Q: The target is the addiction module antidote protein, HigA family, from Candidatus Brocadiales, possibly just one domain of it.

Target sequence: MTRQPTHPGEILKEDVFPALKLKPSKAAEALQISRQYMSDILNCHKPLTPFLCLKVGKLAGNGPELWMNMQSKYNLWEAQQNRENQKILAGVPTLKDLESTLKG

Starting nanobody, numbered sequentially along the chain: QVQLQESGGGSVQAGGSLKLSCAASGRTSSIKAMGWFRQAPGQDREFVATIYDLGITNYADSVKGRFTISRDNAKNTGYLQMNSLKPEDTAVYYCAASSVFLLLPGRGDNYWGQGTQVTVSS

Predicted starting complex, target first:
Amino acid sequence: MTRQPTHPGEILKEDVFPALKLKPSKAAEALQISRQYMSDILNCHKPLTPFLCLKVGKLAGNGPELWMNMQSKYNLWEAQQNRENQKILAGVPTLKDLESTLKG
Amino acid sequence: QVQLQESGGGSVQAGGSLKLSCAASGRTSSIKAMGWFRQAPGQDREFVATIYDLGITNYADSVKGRFTISRDNAKNTGYLQMNSLKPEDTAVYYCAASSVFLLLPGRGDNYWGQGTQVTVSS
């Protein structure tokens, strides 16, 4: 994927919380997280964990899968952009490659 | 604004299939979520399925594994493929859309189609 996927924190900050007329401080209270952690989520500095996706999905009424799927796409893209990961991945064989080695 | 027009409804025997379409016109680039709700006589409107921008989907438990929602962004058209239909799927099916990542019943900012009847006979 050549384009960076949307971080779910951006959707919370710019779309969902405004549509619900929910200020970040009230959202943090409702989600039972610190205001600092809420800020980190909304500024896309930290991922939505699965449990946070459950809480956000319940609060917003749109389910946890939306949030988990967005976060997973972002995480995969982030891992793909990491140069050290790219070097390691180049050394991972396909099953076909591995089967050829085993026969030798 | 956004206008929605459903099509593809009709009558089918139990076990059969139907494909509903929802053509969107107007400010379609603003649509972040499209979905389907249904309403049987004497009952509240029930969530069926939603597809969000970027293709993420959500389904009601009652239709998981039988229904598939999809969207053709080039045609501004959403689809609901309904397989293994049961008499309890009989309802008026409404297409809905939202300009935000929320598509919930009772919100005043949803766009709605006029509905299409689906009837499943035993």
């Amino acid at each position: 994927m050549t384009r960076q996927p949307t971080h779910p924190g951006e959707i919370l900050k710019e779309d969902v919380f405004p549509a619900l007329k929910l200020k970040p401080s009230k959202a943090a209270e409702a989600l039972q997280i610190s205001r600092q952690y809420m800020s980190d989520i909304l500024n896309c500095h930290k991922p939505l964990t699965p449990f946070l996706c459950l809480k956000v999905g319940k609060l917003a009424g749109n389910g946890p899968e939306l949030w988990m799927n967005m976060q997973s796409k972002y995480n995969l893209w982030e891992a793909q952009q990491n140069r050290e990961n790219q070097k390691i991945l180049a050394g991972v064989p396909t099953l076909k490659d591995l089967e050829s080695t085993l026969k030798g | 604004q956004v206008q929605l027009q459903e099509s593809g409804g009709g009558s089918v025997q139990a076990g059969g299939s139907l494909k509903l379409s929802c053509a969107a016109s107007g400010r379609t680039s603003s649509i972040k979520a499209m979905g389907w709700f249904r309403q049987a006589p004497g009952q509240d409107r029930e969530f069926v399925a939603t597809i969000y921008d970027l293709g993420i989907t959500n389904y009601a438990d009652s239709v998981k594994g039988r229904f598939t929602i999809s969207r053709d962004n080039a045609k501004n058209t959403g689809y609901l493929q309904m397989n293994s239909l049961k008499p309890e799927d009989t309802a008026v099916y409404y297409c809905a859309a939202s300009s935000v990542f929320l598509l919930l019943p009772g919100r005043g900012d949803n766009y709605w189609g006029q509905g299409t009847q689906v009837t499943v006979s035993s």

A: Every structure and every effect on binding described here is predicted by computation, not measured.

Q: What does I to K at position 56 of the binder do?

A: Predicted binding is reduced. In CDR2, I56 rests against the target's L66, N69 and M70, whereas the lysine variant has no reliable docked position. A charged side chain probably suits this largely nonpolar patch poorly.

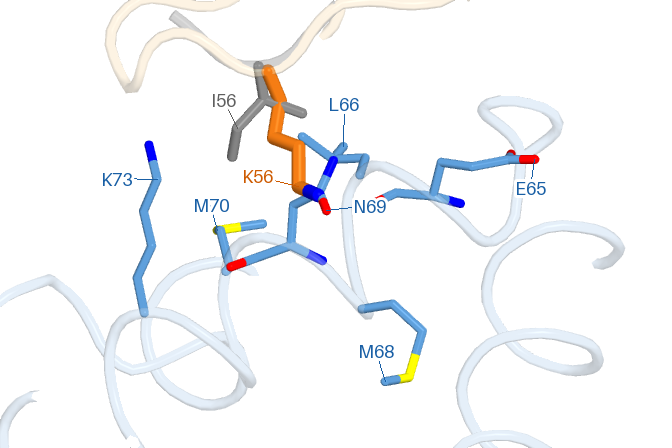
I to K at position 56, overlaid on the earlier pose near L66, N69 and M70, with the old side chain gray, the new one orange and target residues blue. Here and below, any dashes link polar atoms that lie close in one sampled model; the text counts only contacts that most of the models share.

Q: And F to K at position 101, in CDR3?

A: This reduces predicted binding. F101 lies against the target's I11 and D15, and its backbone hydrogen-bonds to D15 and N62. With lysine, the complex cannot be modelled with confidence. The nearby acidic D15 apparently does not make up for losing the ring.

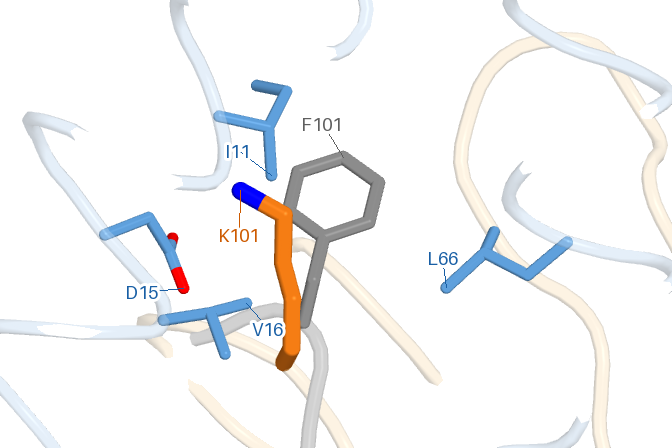
F to K at position 101, overlaid on the earlier pose near target I11 and D15.

Q: How about F to R at position 101?

A: Predicted binding is reduced here too, and the placement is again uncertain. Arginine has a flat end, but it is charged and probably a poor substitute for a nonpolar ring beside the target's I11.

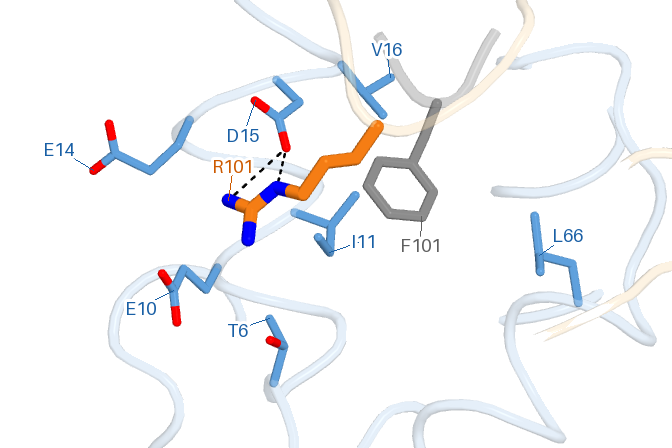
F to R at position 101, with target I11, E14 and D15.

Q: What happens with Y to F at position 52?

A: Predicted binding is essentially unchanged. This CDR2 ring keeps its contact with the target's L66 and adds N62, while binder I56 trades the target's M70 for E65. The hydroxyl seems dispensable, but the running best keeps Y52.

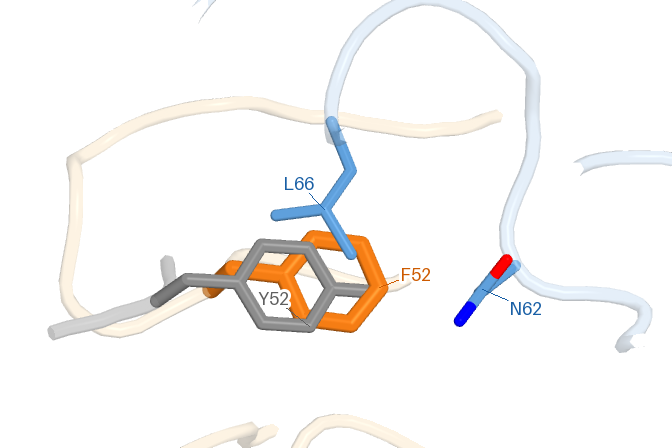
Y to F at position 52, with target N62 and L66.

Q: What about N to T at position 58?

A: Predicted binding improves, and T58 enters the running best. In CDR2, the asparagine only grazes the target's N62 and E65, and the threonine grazes E65 and L66. Its methyl group may suit the leucine, though such light contacts do not really explain the gain.

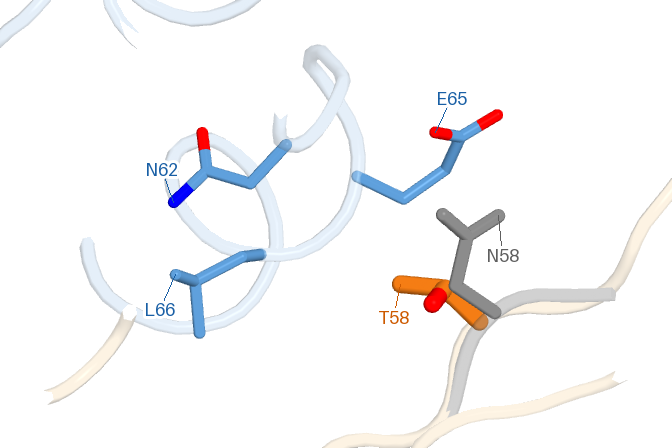
N to T at position 58, with target N62, E65 and L66.

Q: How does F to W at position 101 fare?

A: It reduces predicted binding. Tryptophan retains phenylalanine's contacts and backbone hydrogen bonds and also reaches the target's L66 and M70. However, binder L54 loses its contacts with the target's T6 and M70, so the larger ring may gain ground at a neighbor's expense.

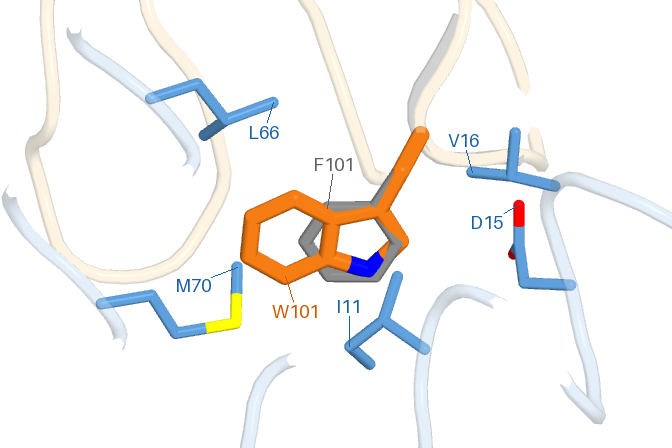
F to W at position 101, with target I11, D15, L66 and M70.

Q: What comes of K to N at position 32, in CDR1?

A: Predicted binding is greatly reduced. K32 only brushes the target's D15, yet the asparagine variant yields no dependable model of the complex. A positive charge near that aspartate may matter more than the faint contact suggests.

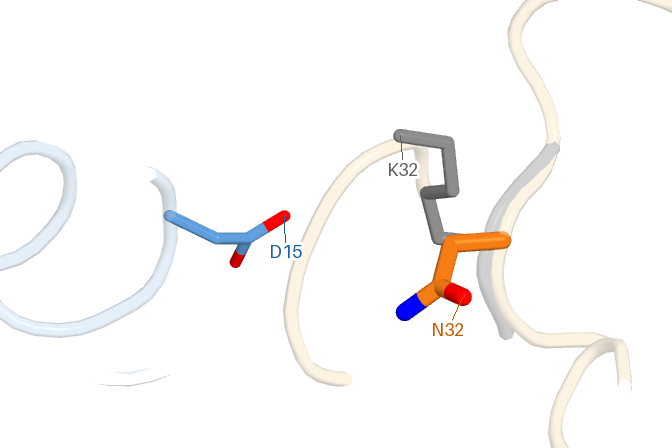
K to N at position 32, overlaid on the earlier pose near target D15.

Q: And V to N at position 100?

A: Predicted binding is greatly improved, and N100 joins the running best. Valine sits against the target's D15 and A19, while asparagine keeps only A19. Binder K32 now forms a salt bridge with D15, and binder L102 gains contact with the target's A19 and A60. The benefit plausibly comes through these neighbors, with the polar side chain letting the charges pair.

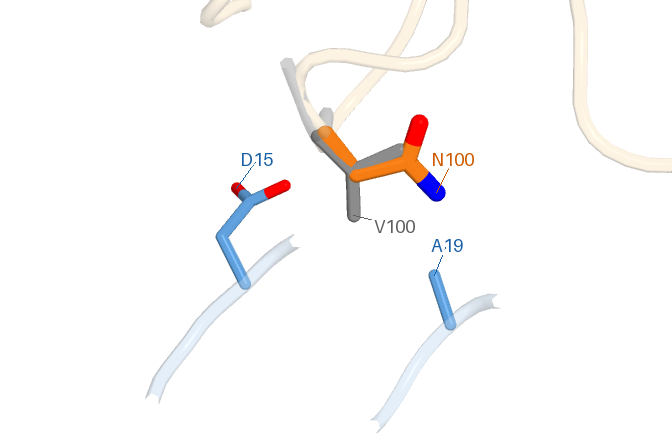
V to N at position 100, with target D15 and A19.

Q: What does I to T at position 56 do?

A: There is a large reduction in predicted binding. Of the target's L66, N69 and M70, threonine reaches only L66, and binder R107 loses its hydrogen bond to the backbone of target A19. Together with the lysine round, this suggests that the site needs isoleucine's nonpolar bulk.

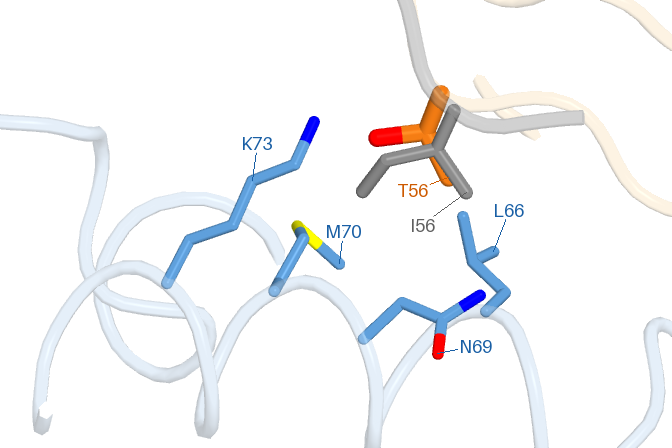
I to T at position 56, with target L66, N69 and M70.

Q: How about F to Y at position 101?

A: Predicted binding stays about the same. In the running best, F101 now touches the target's L66 as well as I11 and D15. Tyrosine preserves all of this, along with the backbone hydrogen bonds. The hydroxyl appears to fit without adding anything, and F101 stays.

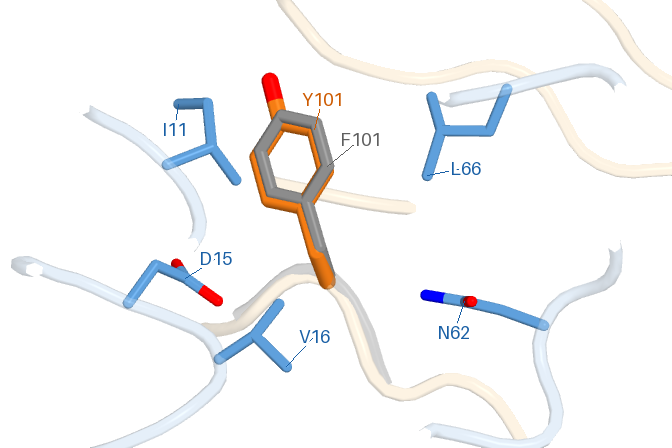
F to Y at position 101, with target I11, D15, N62 and L66.

Q: What follows from L to I at position 54, in CDR2?

A: The replacement improves predicted binding and is carried into the running best. Leucine touches the target's T6 and M70, isoleucine only M70, and the binder's framework D61 moves close to the target's like-charged E65. Neither shift explains the gain. Branching nearer the backbone may favor a useful loop shape, but that is a guess.

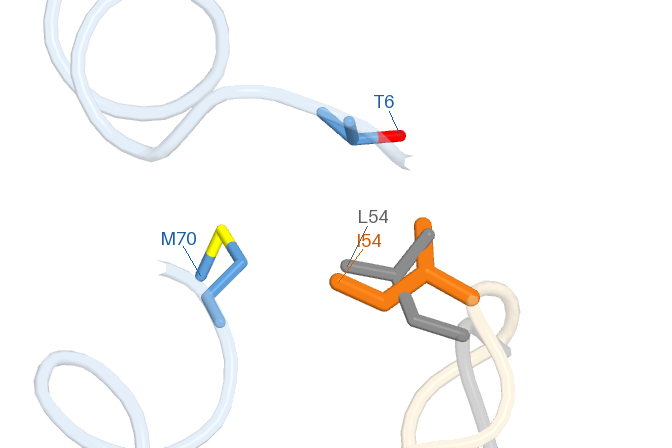
L to I at position 54, with target T6 and M70.

Q: And F to P at position 101?

A: Predicted binding is sharply reduced, and no trustworthy docked structure emerges. Proline removes the ring that meets the target's I11, D15 and L66. It also restricts the backbone and lacks an amide hydrogen, which could disrupt the hydrogen bonding to the target's D15 and N62.

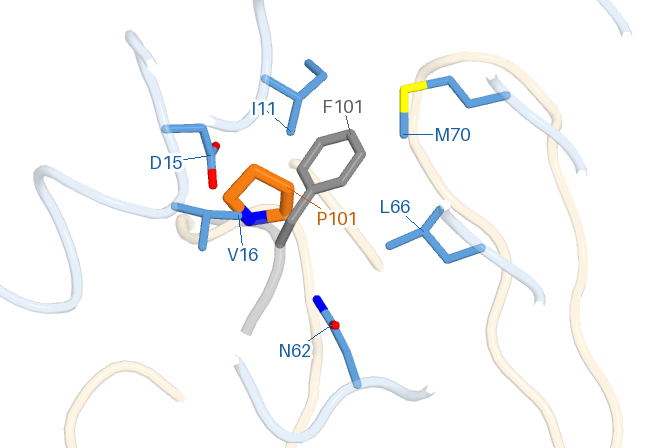
F to P at position 101, overlaid on the earlier pose near target I11, D15, N62 and L66.

Q: What happens with N to G at position 100?

A: Predicted binding is reduced. Glycine gives up the contact with the target's A19 and only skims D15. Binder K32 loses its salt bridge to D15, and binder L102 loses A19. So removing valine's bulk seems insufficient: asparagine may also hold the loop in a shape that flexible glycine does not.

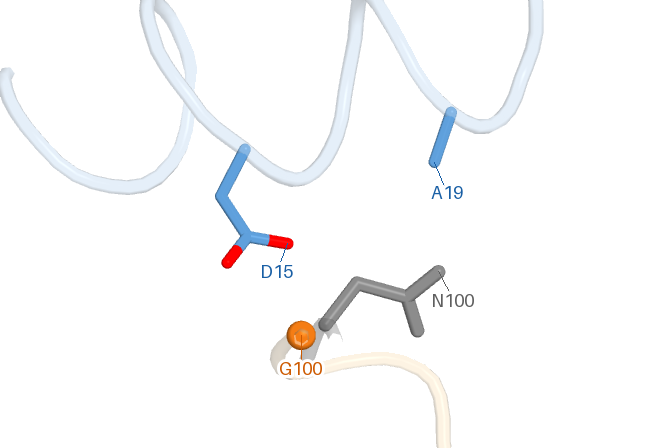
N to G at position 100, with target D15 and A19.

Q: How does F to L at position 101 turn out?

A: It greatly reduces predicted binding. Leucine keeps the target's I11 and D15 and the backbone hydrogen bonds, but no longer reaches L66. Being nonpolar is apparently not enough. Across the replacements here, the site seems to prefer a flat ring of about phenylalanine's size.

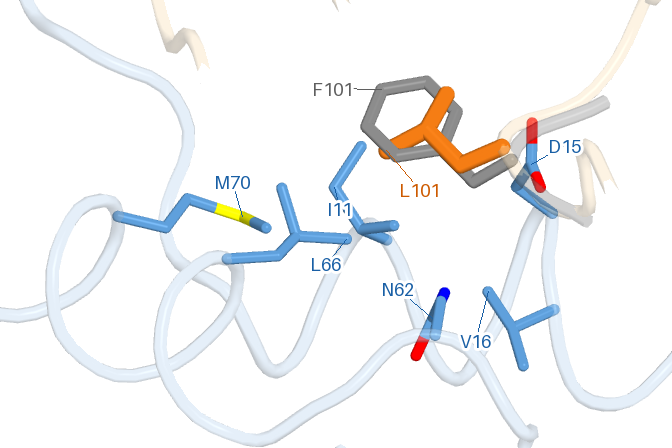
F to L at position 101, with target I11, D15 and L66.

Q: What about I to V at position 54?

A: Predicted binding is roughly unchanged, so I54 remains. Valine still touches the target's M70 and adds a backbone hydrogen bond to K73. It branches where isoleucine does, consistent with shape mattering more than length here.

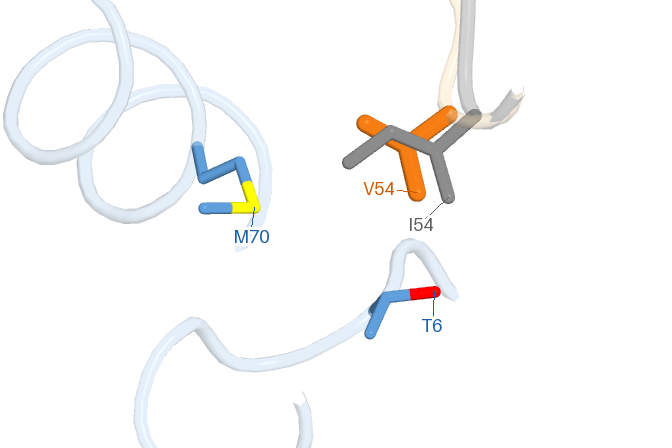
I to V at position 54, with target T6 and M70.

Q: And G to A at position 55?

A: This leaves predicted binding about where it is. The CDR2 glycine makes only glancing contact with the target's K73, while alanine forms a backbone hydrogen bond to it. As in the previous round, that bond brings no clear benefit, and G55 stays.

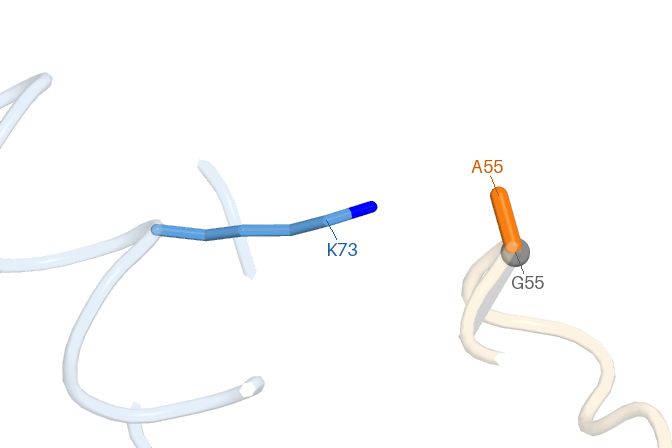
G to A at position 55, with target K73.

Q: Which design is best overall?

A: It is the one combining N to T at position 58, V to N at position 100 and L to I at position 54. Its predicted binding is greatly improved over the start, and its interface is modelled with confidence.

Final sequence: QVQLQESGGGSVQAGGSLKLSCAASGRTSSIKAMGWFRQAPGQDREFVATIYDIGITTYADSVKGRFTISRDNAKNTGYLQMNSLKPEDTAVYYCAASSNFLLLPGRGDNYWGQGTQVTVSS

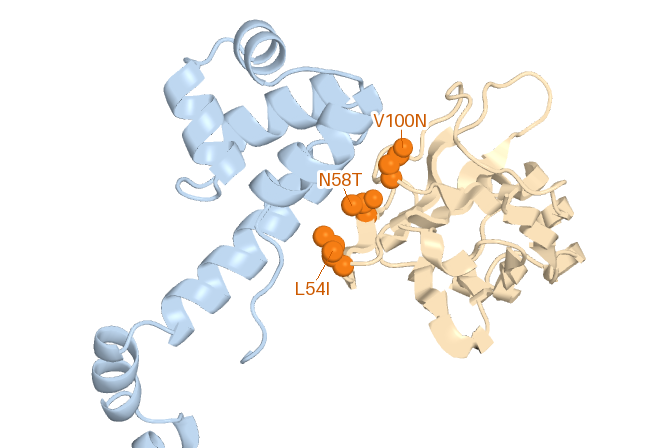
The whole final complex, with the target pale blue, the binder pale orange and the side chains that differ from the start as orange spheres.

Q: What does this target want from a binder?

A: The predictions favor nonpolar side chains over the target's helices, supported by a few polar links. In CDR3, that means phenylalanine or tyrosine at 101, meeting the target's I11, D15 and L66, with a backbone able to hydrogen-bond to D15 and N62. Asparagine is preferred at 100, alongside a lysine at 32 that pairs with the target's D15.

In CDR2, they favor isoleucine at 56 across the target's L66, N69, M70 and K73, and isoleucine or valine at 54 against M70. Tyrosine or phenylalanine at 52 covers the target's L66, and threonine at 58 meets E65 and L66.

Other binder residues contribute contacts but are untested. L102 lies against the target's V16, A19, L20 and A60, L104 touches G61, R107 bonds to the A19 backbone, and K64 forms a salt bridge with E65.

The predictions argue against positive charge at 56 or 101, threonine at 56, asparagine at 32, glycine at 100, and proline, leucine or tryptophan at 101. Extra contacts alone do not ensure better predicted binding, so each replacement is best judged together with its effect on its neighbors.